# An antibody Fv meets a bacterial sugar metabolism regulator

The starting design is an antibody Fv that sits across two helices and the neighbouring loops of its target, a sugar metabolism transcriptional regulator from Pseudomonadota. All structures and outcomes here are computed predictions, and real binding may differ.

The target: MILSELTGYLAEHGRVALKDLSYRFDASPDALRGMLATLERKGRIRRVEGGAACAATCSKCDPDAMETYEWLGQARPDADPSP

The starting design: VH: QVQLVQSGAEVKKPGASVKVSCKASGYGSTNLDISWVRQAPGQGLEWMGVIYRDGIAEYAQKLQGRVTMTTDTSTSTAYMELRSLRSDDTAVYYCARYTQRGLDVWGQGTTVTVSS VL: DIQMTQSPSSLSASVGDRVTITCRASEDVLDFVSWYQQKPGKAPKLLIYAADKLQTGVPSRFSGSGSGTDFTLTISSLQPEDFATYYCQQDFDKSTFGQGTKLEIK

Here is the predicted structure of the unmutated complex.
């Protein structure tokens, strides 16, 4: 199920750009945004403002290229038992 | 801290509609996401849906088309309306605060009886 | 919708017993599972969230484990106040409850 794979990927990598997700899952940014919006409403991720370089002059930035999501650490997809 | 108080019991005939309210009060009671859960007599819990603070709702597939969940942020009140009632909609209806930690605050429940 | 199947449907046990209740998801739900206790005439009470995290105010004899599709609630030493009905809930994609496990005094 792509939603579980998407969620697991975000949990594993912590902070991922939408462009990288689009490439990784071979899916359009719009298709991913629907699933990402659901994850955001559930408090599992948040959309992060663009990188430091974009913060000064966001009119130069492609919003899709800078769109980044951060895992909020509420659940681990594969809980790792400690020794 | 947060309390959820629901509207009173309802008796309805098949084909009617019911609208249950869930008023939040106390510290931290603004901008809540609210889930609705029902329980038929002697049966288990059935998730009905969730209304998020941004006004978007998700519904259980079984109820899609018959249920509408809304919020009124000015009164800190969530609403669940179930239409085209049938006898198997007889249940106690709960609202609960939806959080990343699950449903951690529950209303007292509202009994809805559907009988001919 | 993702189905949650609890086992057993009912269980008889004595005070002091170790009790285990299981829940199986029809699809991978990661660790988005919570457990609730419900006593007759009362709203459910959250016990465990994120599969294995104890809710504030819940006694440490309650614990949860699992990820993916198989989840377990354990009560390490059963107390008189623990006789109730227990539900698992997945909150990964929409939400669904298990059918419940009624825990009765033997």
């Amino acid at each position: 199920m792509i939603l579980s794979e998407l969620t697991g990927y975000l949990a594993e990598h912590g902070r991922v750009a939408l462009k990288d997700l689009s490439y990784r899952f071979d899916a359009s940014p719009d298709a991913l945004r629907g699933m990402l919006a659901t994850l955001e409403r559930k408090g599992r991720i948040r959309r992060v403002e663009g990188g430091a370089a974009c913060a000064a002059t966001c009119s130069k930035c492609d919003p899709d290229a800078m769109e980044t999501y951060e895992w909020l650490g509420q659940a681990r997809p594969d809980a790792d038992p400690s020794p | 801290q947060v309390q959820l108080v629901q509207s009173g019991a309802e008796v309805k005939k098949p084909g009617a509609s019911v609208k249950v309210s869930c008023k939040a009060s106390g510290y931290g009671s603004t901008n809540l996401d609210i889930s609705w859960v029902r329980q038929a007599p002697g049966q288990g819990l059935e998730w009905m849906g969730v209304i998020y603070r941004d006004g978007i709702a998700e519904y259980a597939q079984k109820l899609q088309g018959r249920v509408t969940m809304t919020t009124d942020t000015s009164t800190s009140t969530a609403y669940m309306e179930l239409r085209s009632l049938r006898s198997d909609d007889t249940a106690v209806y709960y609202c609960a605060r939806y959080t990343q930690r699950g449903l951690d605050v529950w209303g007292q429940g509202t009994t809805v009886t559907v009988s001919s | 919708d993702i189905q949650m199947t609890q086992s057993p449907s009912s269980l008889s046990a004595s005070v002091g017993d170790r009790v285990t209740i299981t829940c199986r998801a029809s699809e991978d739900v990661l660790d988005f599972v919570s457990w609730y206790q419900q006593k007759p005439g009362k709203a459910p009470k959250l016990l465990i969230y994120a599969a294995d995290k104890l809710q504030t105010g819940v006694p440490s004899r309650f614990s949860g484990s699992g990820s993916g599709t198989d989840f377990t609630l354990t009560i390490s030493s059963l107390q008189p106040e623990d006789f109730a009905t227990y539900y698992c809930q997945q909150d990964f994609d929409k939400s669904t409850f298990g059918q419940g496990t009624k825990l009765e005094i033997k």

Residues are numbered sequentially along each chain, and binder positions are marked VH or VL. Much of the interface surrounds a positively charged stretch of the target. VH Tyr52, Asp54 and Ile56 gather around target Arg41, while VH Glu58 and Tyr98 meet target Lys42. VL Asp91 pairs with target Lys42 and Arg44. Nearby, the VL loops rest on the target's first helix, at Leu3, Ser4 and Thr7.

## The first helix and the basic patch

VL Leu30 lies against target Thr7. Would swapping in VL Leu30Ile improve the design? No, the prediction is a setback, with no reliable placement of the binder. Isoleucine branches closer to the backbone than leucine, which may fit this loop poorly.

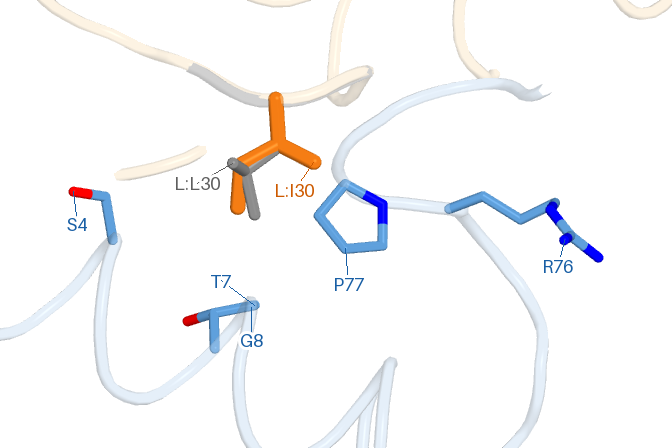
VL Leu30Ile near target Ser4, Thr7 and Gly8, with the old side chain gray, the new one orange and target residues blue. Only one of the repeated predictions is pictured each time, with dashes for its possible hydrogen bonds; some don't hold up in repeat predictions, and the text doesn't count them.

VH Tyr52Gln + VL Asp91Trp replaces a ring resting on target Arg41 and an acid that forms salt bridges with target Lys42 and Arg44, plus a backbone hydrogen bond to the latter. Would this variant lose grip? Yes, its predicted grip loosens greatly, and its position becomes uncertain. Lost packing, lost charge pairing or added bulk could each be responsible.

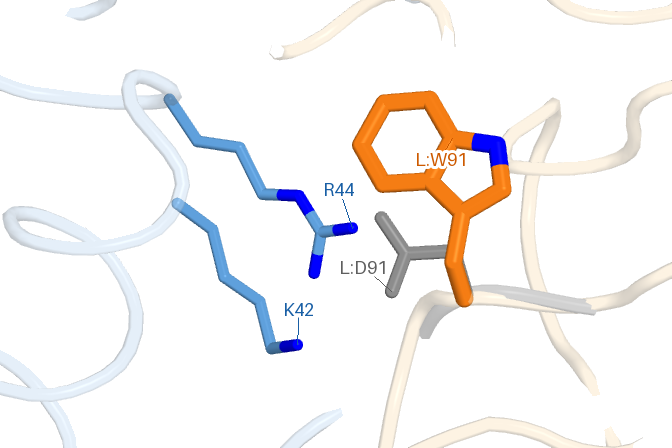
VL Asp91Trp beside target Lys42 and Arg44.

## The VH loops around target Arg41 and Lys42

VH Tyr98 leans on target Lys42. Does VH Tyr98Phe help or hurt? Neither, in the model, so tyrosine stays. Phenylalanine keeps the contact, suggesting that the hydroxyl adds little, although VL Asp91 loses its salt bridge to that lysine.

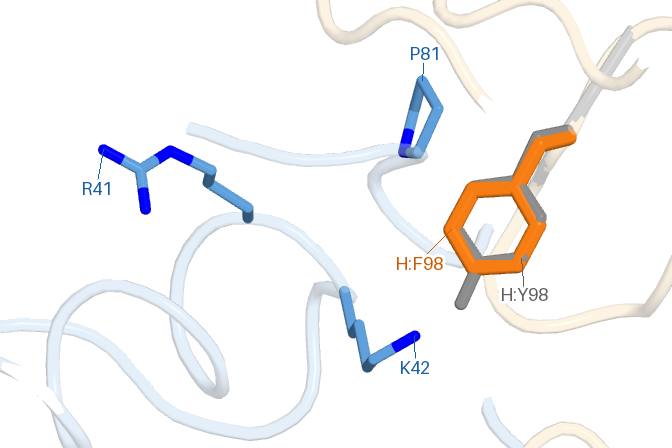
VH Tyr98Phe with target Arg41, Lys42 and Pro81.

Say we introduce VH Asp33Asn, where the aspartate has no consistent target contact. Gain, loss or no real change? No real change is predicted, and it is not kept. The binder shifts, and the asparagine hydrogen bonds to the backbone of target Arg41. VL Asp31 gains a salt bridge to target Arg44, but target Lys42 loses those with VH Glu58 and VL Asp91. These and other rearrangements plausibly cancel out.

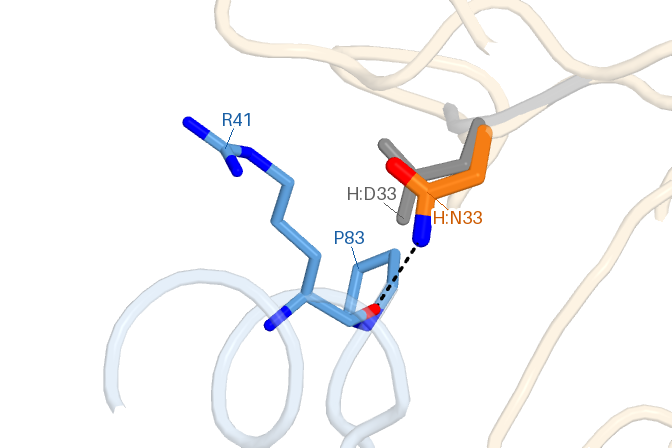
VH Asp33Asn with target Arg41 and Pro83.

VH Asp33Tyr puts a ring in place of the same unengaged aspartate. Should it count as a downgrade? Yes, a large predicted one. No convincing complex emerges, perhaps because a space that accepts asparagine is too small for tyrosine.

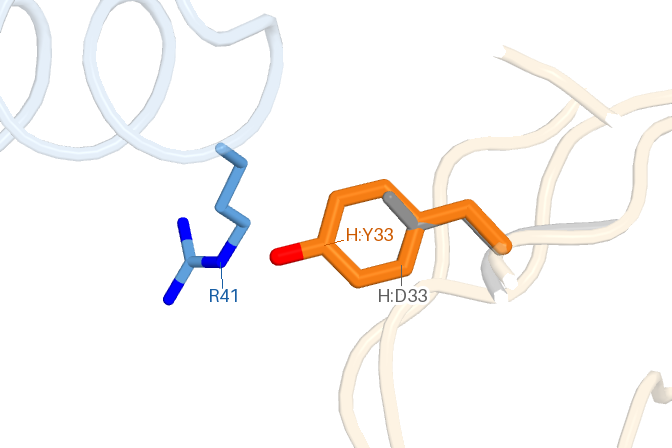
VH Asp33Tyr near target Arg41.

VH Asp54 forms a salt bridge with target Arg41. Would passing over VH Asp54Glu mean missing a better binder? No, predicted binding declines, and the docking is uncertain. The charge is unchanged, so the extra carbon may carry the acid beyond its best pairing position.

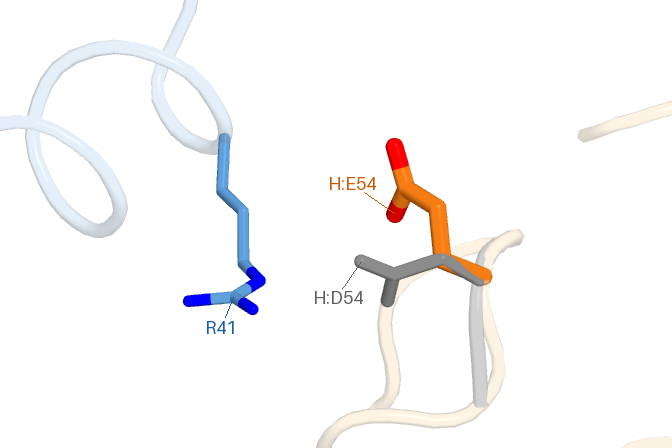
VH Asp54Glu beside target Arg41.

VH Tyr52 presses against that same arginine. Would VH Tyr52Arg improve on the working design? No, it is a major setback in the model, leaving no dependable binding geometry. A positive side chain would probably be repelled by target Arg41 and Lys42, besides giving up the ring.

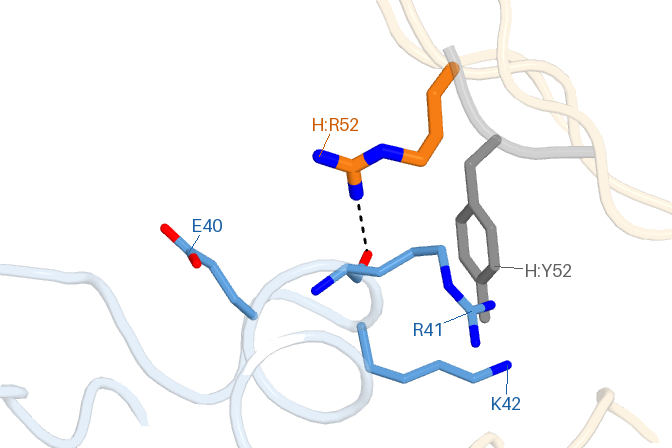
VH Tyr52Arg with target Glu40, Arg41 and Lys42.

VH Asp54Tyr + VH Gln100Arg replaces the acid paired with target Arg41 and a glutamine that touches target Gly43 and hydrogen bonds to its backbone. Would the grip weaken? Yes, it is predicted to weaken sharply, with no settled placement. Removing an acid and adding a base both seem ill suited to this positive surface, though their effects cannot be separated.

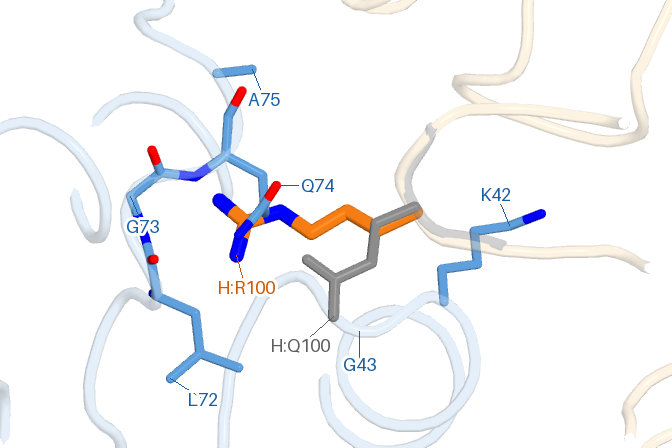
VH Gln100Arg near target Lys42, Gly43 and Gln74.

## The target's Gln74 loop and the VH tyrosines

VL Ala50 only grazes target Gln74. Does VL Ala50Phe help or hurt? Neither, by prediction, and alanine stays. The much larger ring also just brushes that glutamine, apparently finding little surface to cover.

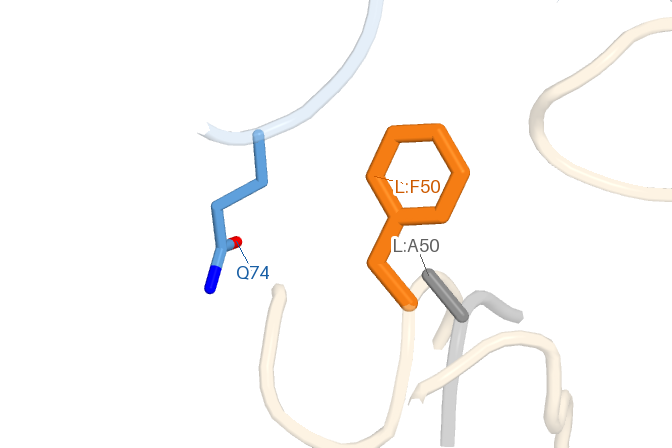
VL Ala50Phe near target Gln74.

Suppose VH Tyr52Glu replaces the ring on target Arg41 with an acid. Gain, loss or little difference? A predicted loss, with no trustworthy pose. Even a complementary charge seems unable to replace the broad face that tyrosine offers the arginine.

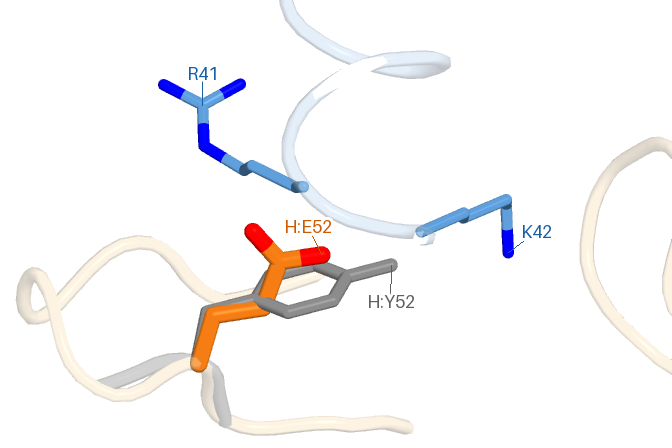
VH Tyr52Glu with target Arg41 and Lys42.

VL Asp31 has no lasting contact in the working design. Is VL Asp31Thr a downgrade? No, it is a predicted upgrade, and this variant becomes the working design. The threonine makes only glancing contact with target Gln74, too little to explain the gain.

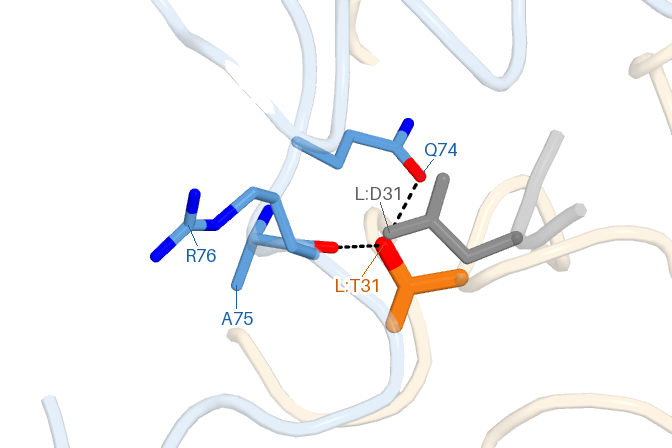
VL Asp31Thr with target Gln74, Ala75 and Arg76.

VH Tyr98Asn removes the ring lying against target Lys42. Would skipping it mean missing a better binder? No, it is expected to bind about as well, so tyrosine remains. The asparagine makes no stable contact and the binder shifts, suggesting that the interface can adjust to losing this ring.

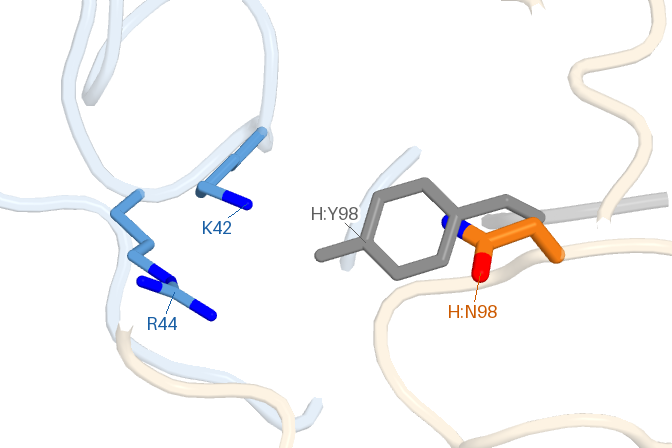
VH Tyr98Asn with target Lys42 and Arg44.

## Across the two target helices

In the current working design, VL Leu30 no longer touches the target consistently. Would VL Leu30Phe improve matters? Yes, the model shows an improvement, and the change is carried forward. The ring lies against target Ser4, Thr7 and Gly8. Glycine has no side chain, so it likely leaves a shallow spot on the helix that suits a flat ring better than a branched leucine or isoleucine.

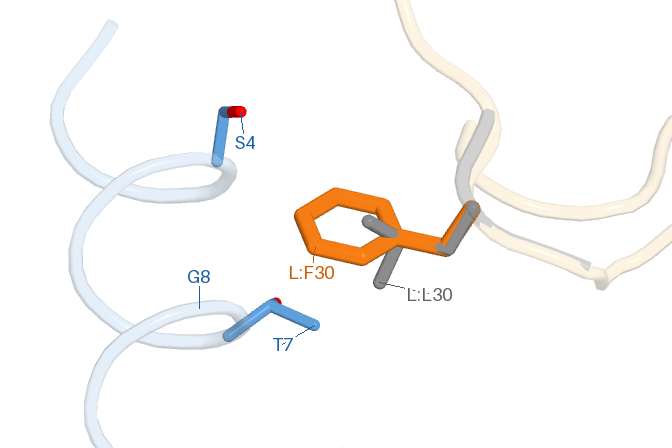
VL Leu30Phe with target Ser4, Thr7 and Gly8.

VH Tyr52 now hydrogen bonds to target Lys42 as well as resting on target Arg41. Would a VH Tyr52Ile variant lose grip? Yes, its computed grip is far looser, and it cannot be placed reliably. Hydrophobicity alone seems insufficient, since isoleucine offers neither the flat face nor the hydroxyl.

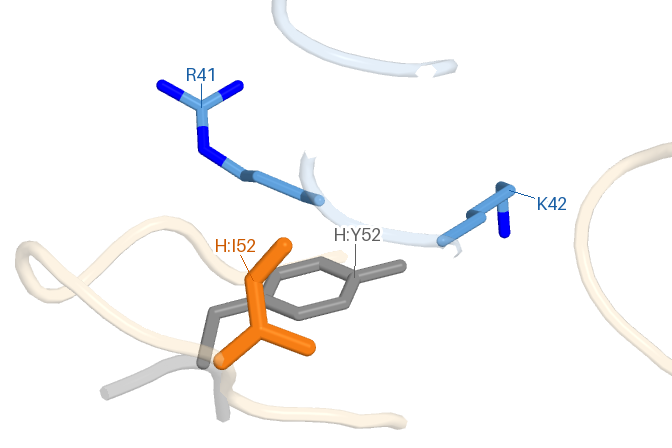
VH Tyr52Ile with target Arg41 and Lys42.

VL Thr31Glu + VL Phe92Gln alters two loops. The threonine skims target Gln74, while the phenylalanine covers target Leu3, Ser4 and Thr7 and makes a backbone hydrogen bond to target Arg44. Does the pair help or hurt? It helps predicted binding, and both changes join the working design.

VL Glu31 lies along target Gln74 and hydrogen bonds to its backbone, perhaps thanks to its longer reach. VL Gln92 gives up most of the ring's contacts but stays against target Thr7 and hydrogen bonds to it, a natural match of amide and hydroxyl-bearing residue. Either change, or both, could supply the gain.

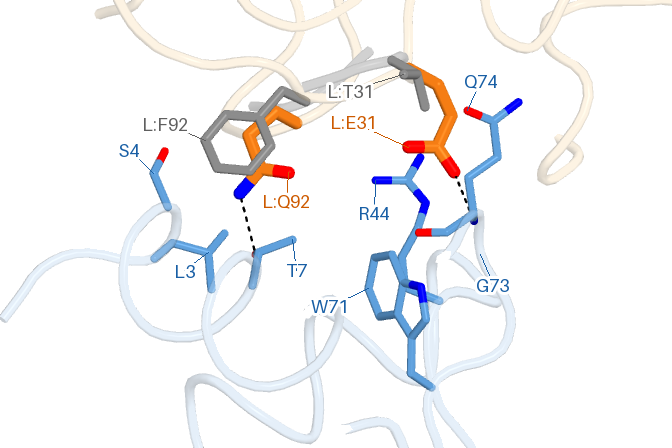
VL Thr31Glu + VL Phe92Gln with target Leu3, Ser4, Thr7, Arg44 and Gln74.

Say we make VH Asp33Phe + VL Asp52Gly, where the first aspartate just brushes target Arg41 and the second has no regular contact. Gain, loss or no real change? A predicted loss. The phenylalanine still only brushes the arginine and the glycine remains unengaged, so the contacts leave this result unexplained.

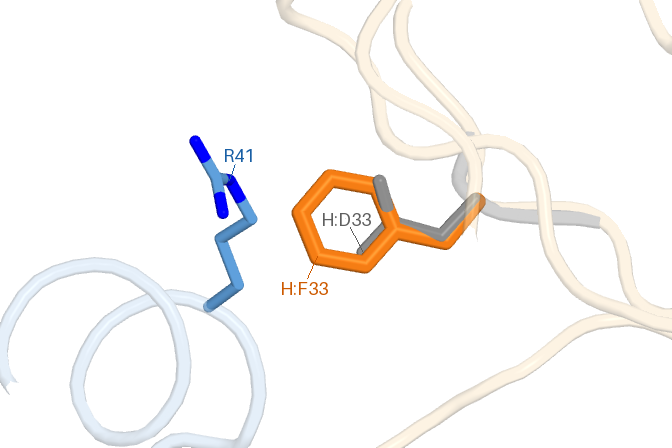
VH Asp33Phe near target Arg41.

VL Phe32 nestles against target Arg44 and Trp71. Should VL Phe32Ile be considered a downgrade? Yes, the model rates it one. Isoleucine keeps contact with target Arg44 but trades Trp71 for Gln74, suggesting that packing against the tryptophan is worth more.

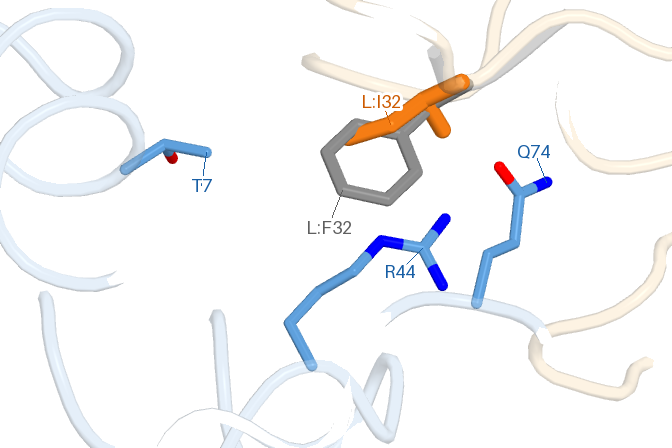
VL Phe32Ile with target Thr7, Arg44 and Gln74.

## The whole interface

The best design overall carries VL Leu30Phe + VL Asp31Glu + VL Phe92Gln, with VH unchanged. It is predicted to bind far better than the start, in a confidently modelled complex.

Its sequence: VH: QVQLVQSGAEVKKPGASVKVSCKASGYGSTNLDISWVRQAPGQGLEWMGVIYRDGIAEYAQKLQGRVTMTTDTSTSTAYMELRSLRSDDTAVYYCARYTQRGLDVWGQGTTVTVSS VL: DIQMTQSPSSLSASVGDRVTITCRASEDVFEFVSWYQQKPGKAPKLLIYAADKLQTGVPSRFSGSGSGTDFTLTISSLQPEDFATYYCQQDQDKSTFGQGTKLEIK

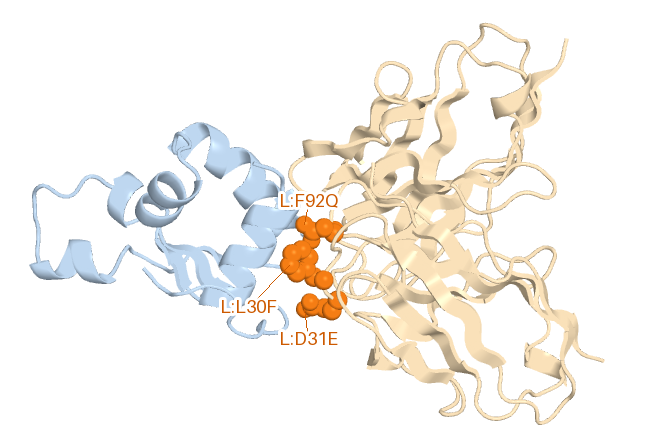
The final complex, with the target pale blue, the binder pale orange and the side chains that differ from the start as orange spheres.

The predictions favor a binder that meets target Arg41, Lys42 and Arg44 with acids and aromatic rings. VH Tyr52 is the clearest preference, since every variant replacing it fares worse. VH Asp54 does better than the longer glutamate, and VL Phe32 better than isoleucine. VH Glu58 and VL Asp91 supply further salt bridges, though neither is changed in isolation.

Along the target's first helix, the predictions favor a flat ring at VL 30. They also favor VL Gln92 and VL Glu31 as a pair, offering hydrogen bonds to target Thr7 and Gln74. VH 98 and VL 50 tolerate the changes tried without benefiting. The things to avoid appear to be new positive charge near the basic patch, bulky rings at VH 33, and isoleucine at VH 52, VL 30 or VL 32, where the modelled interface prefers an aromatic face.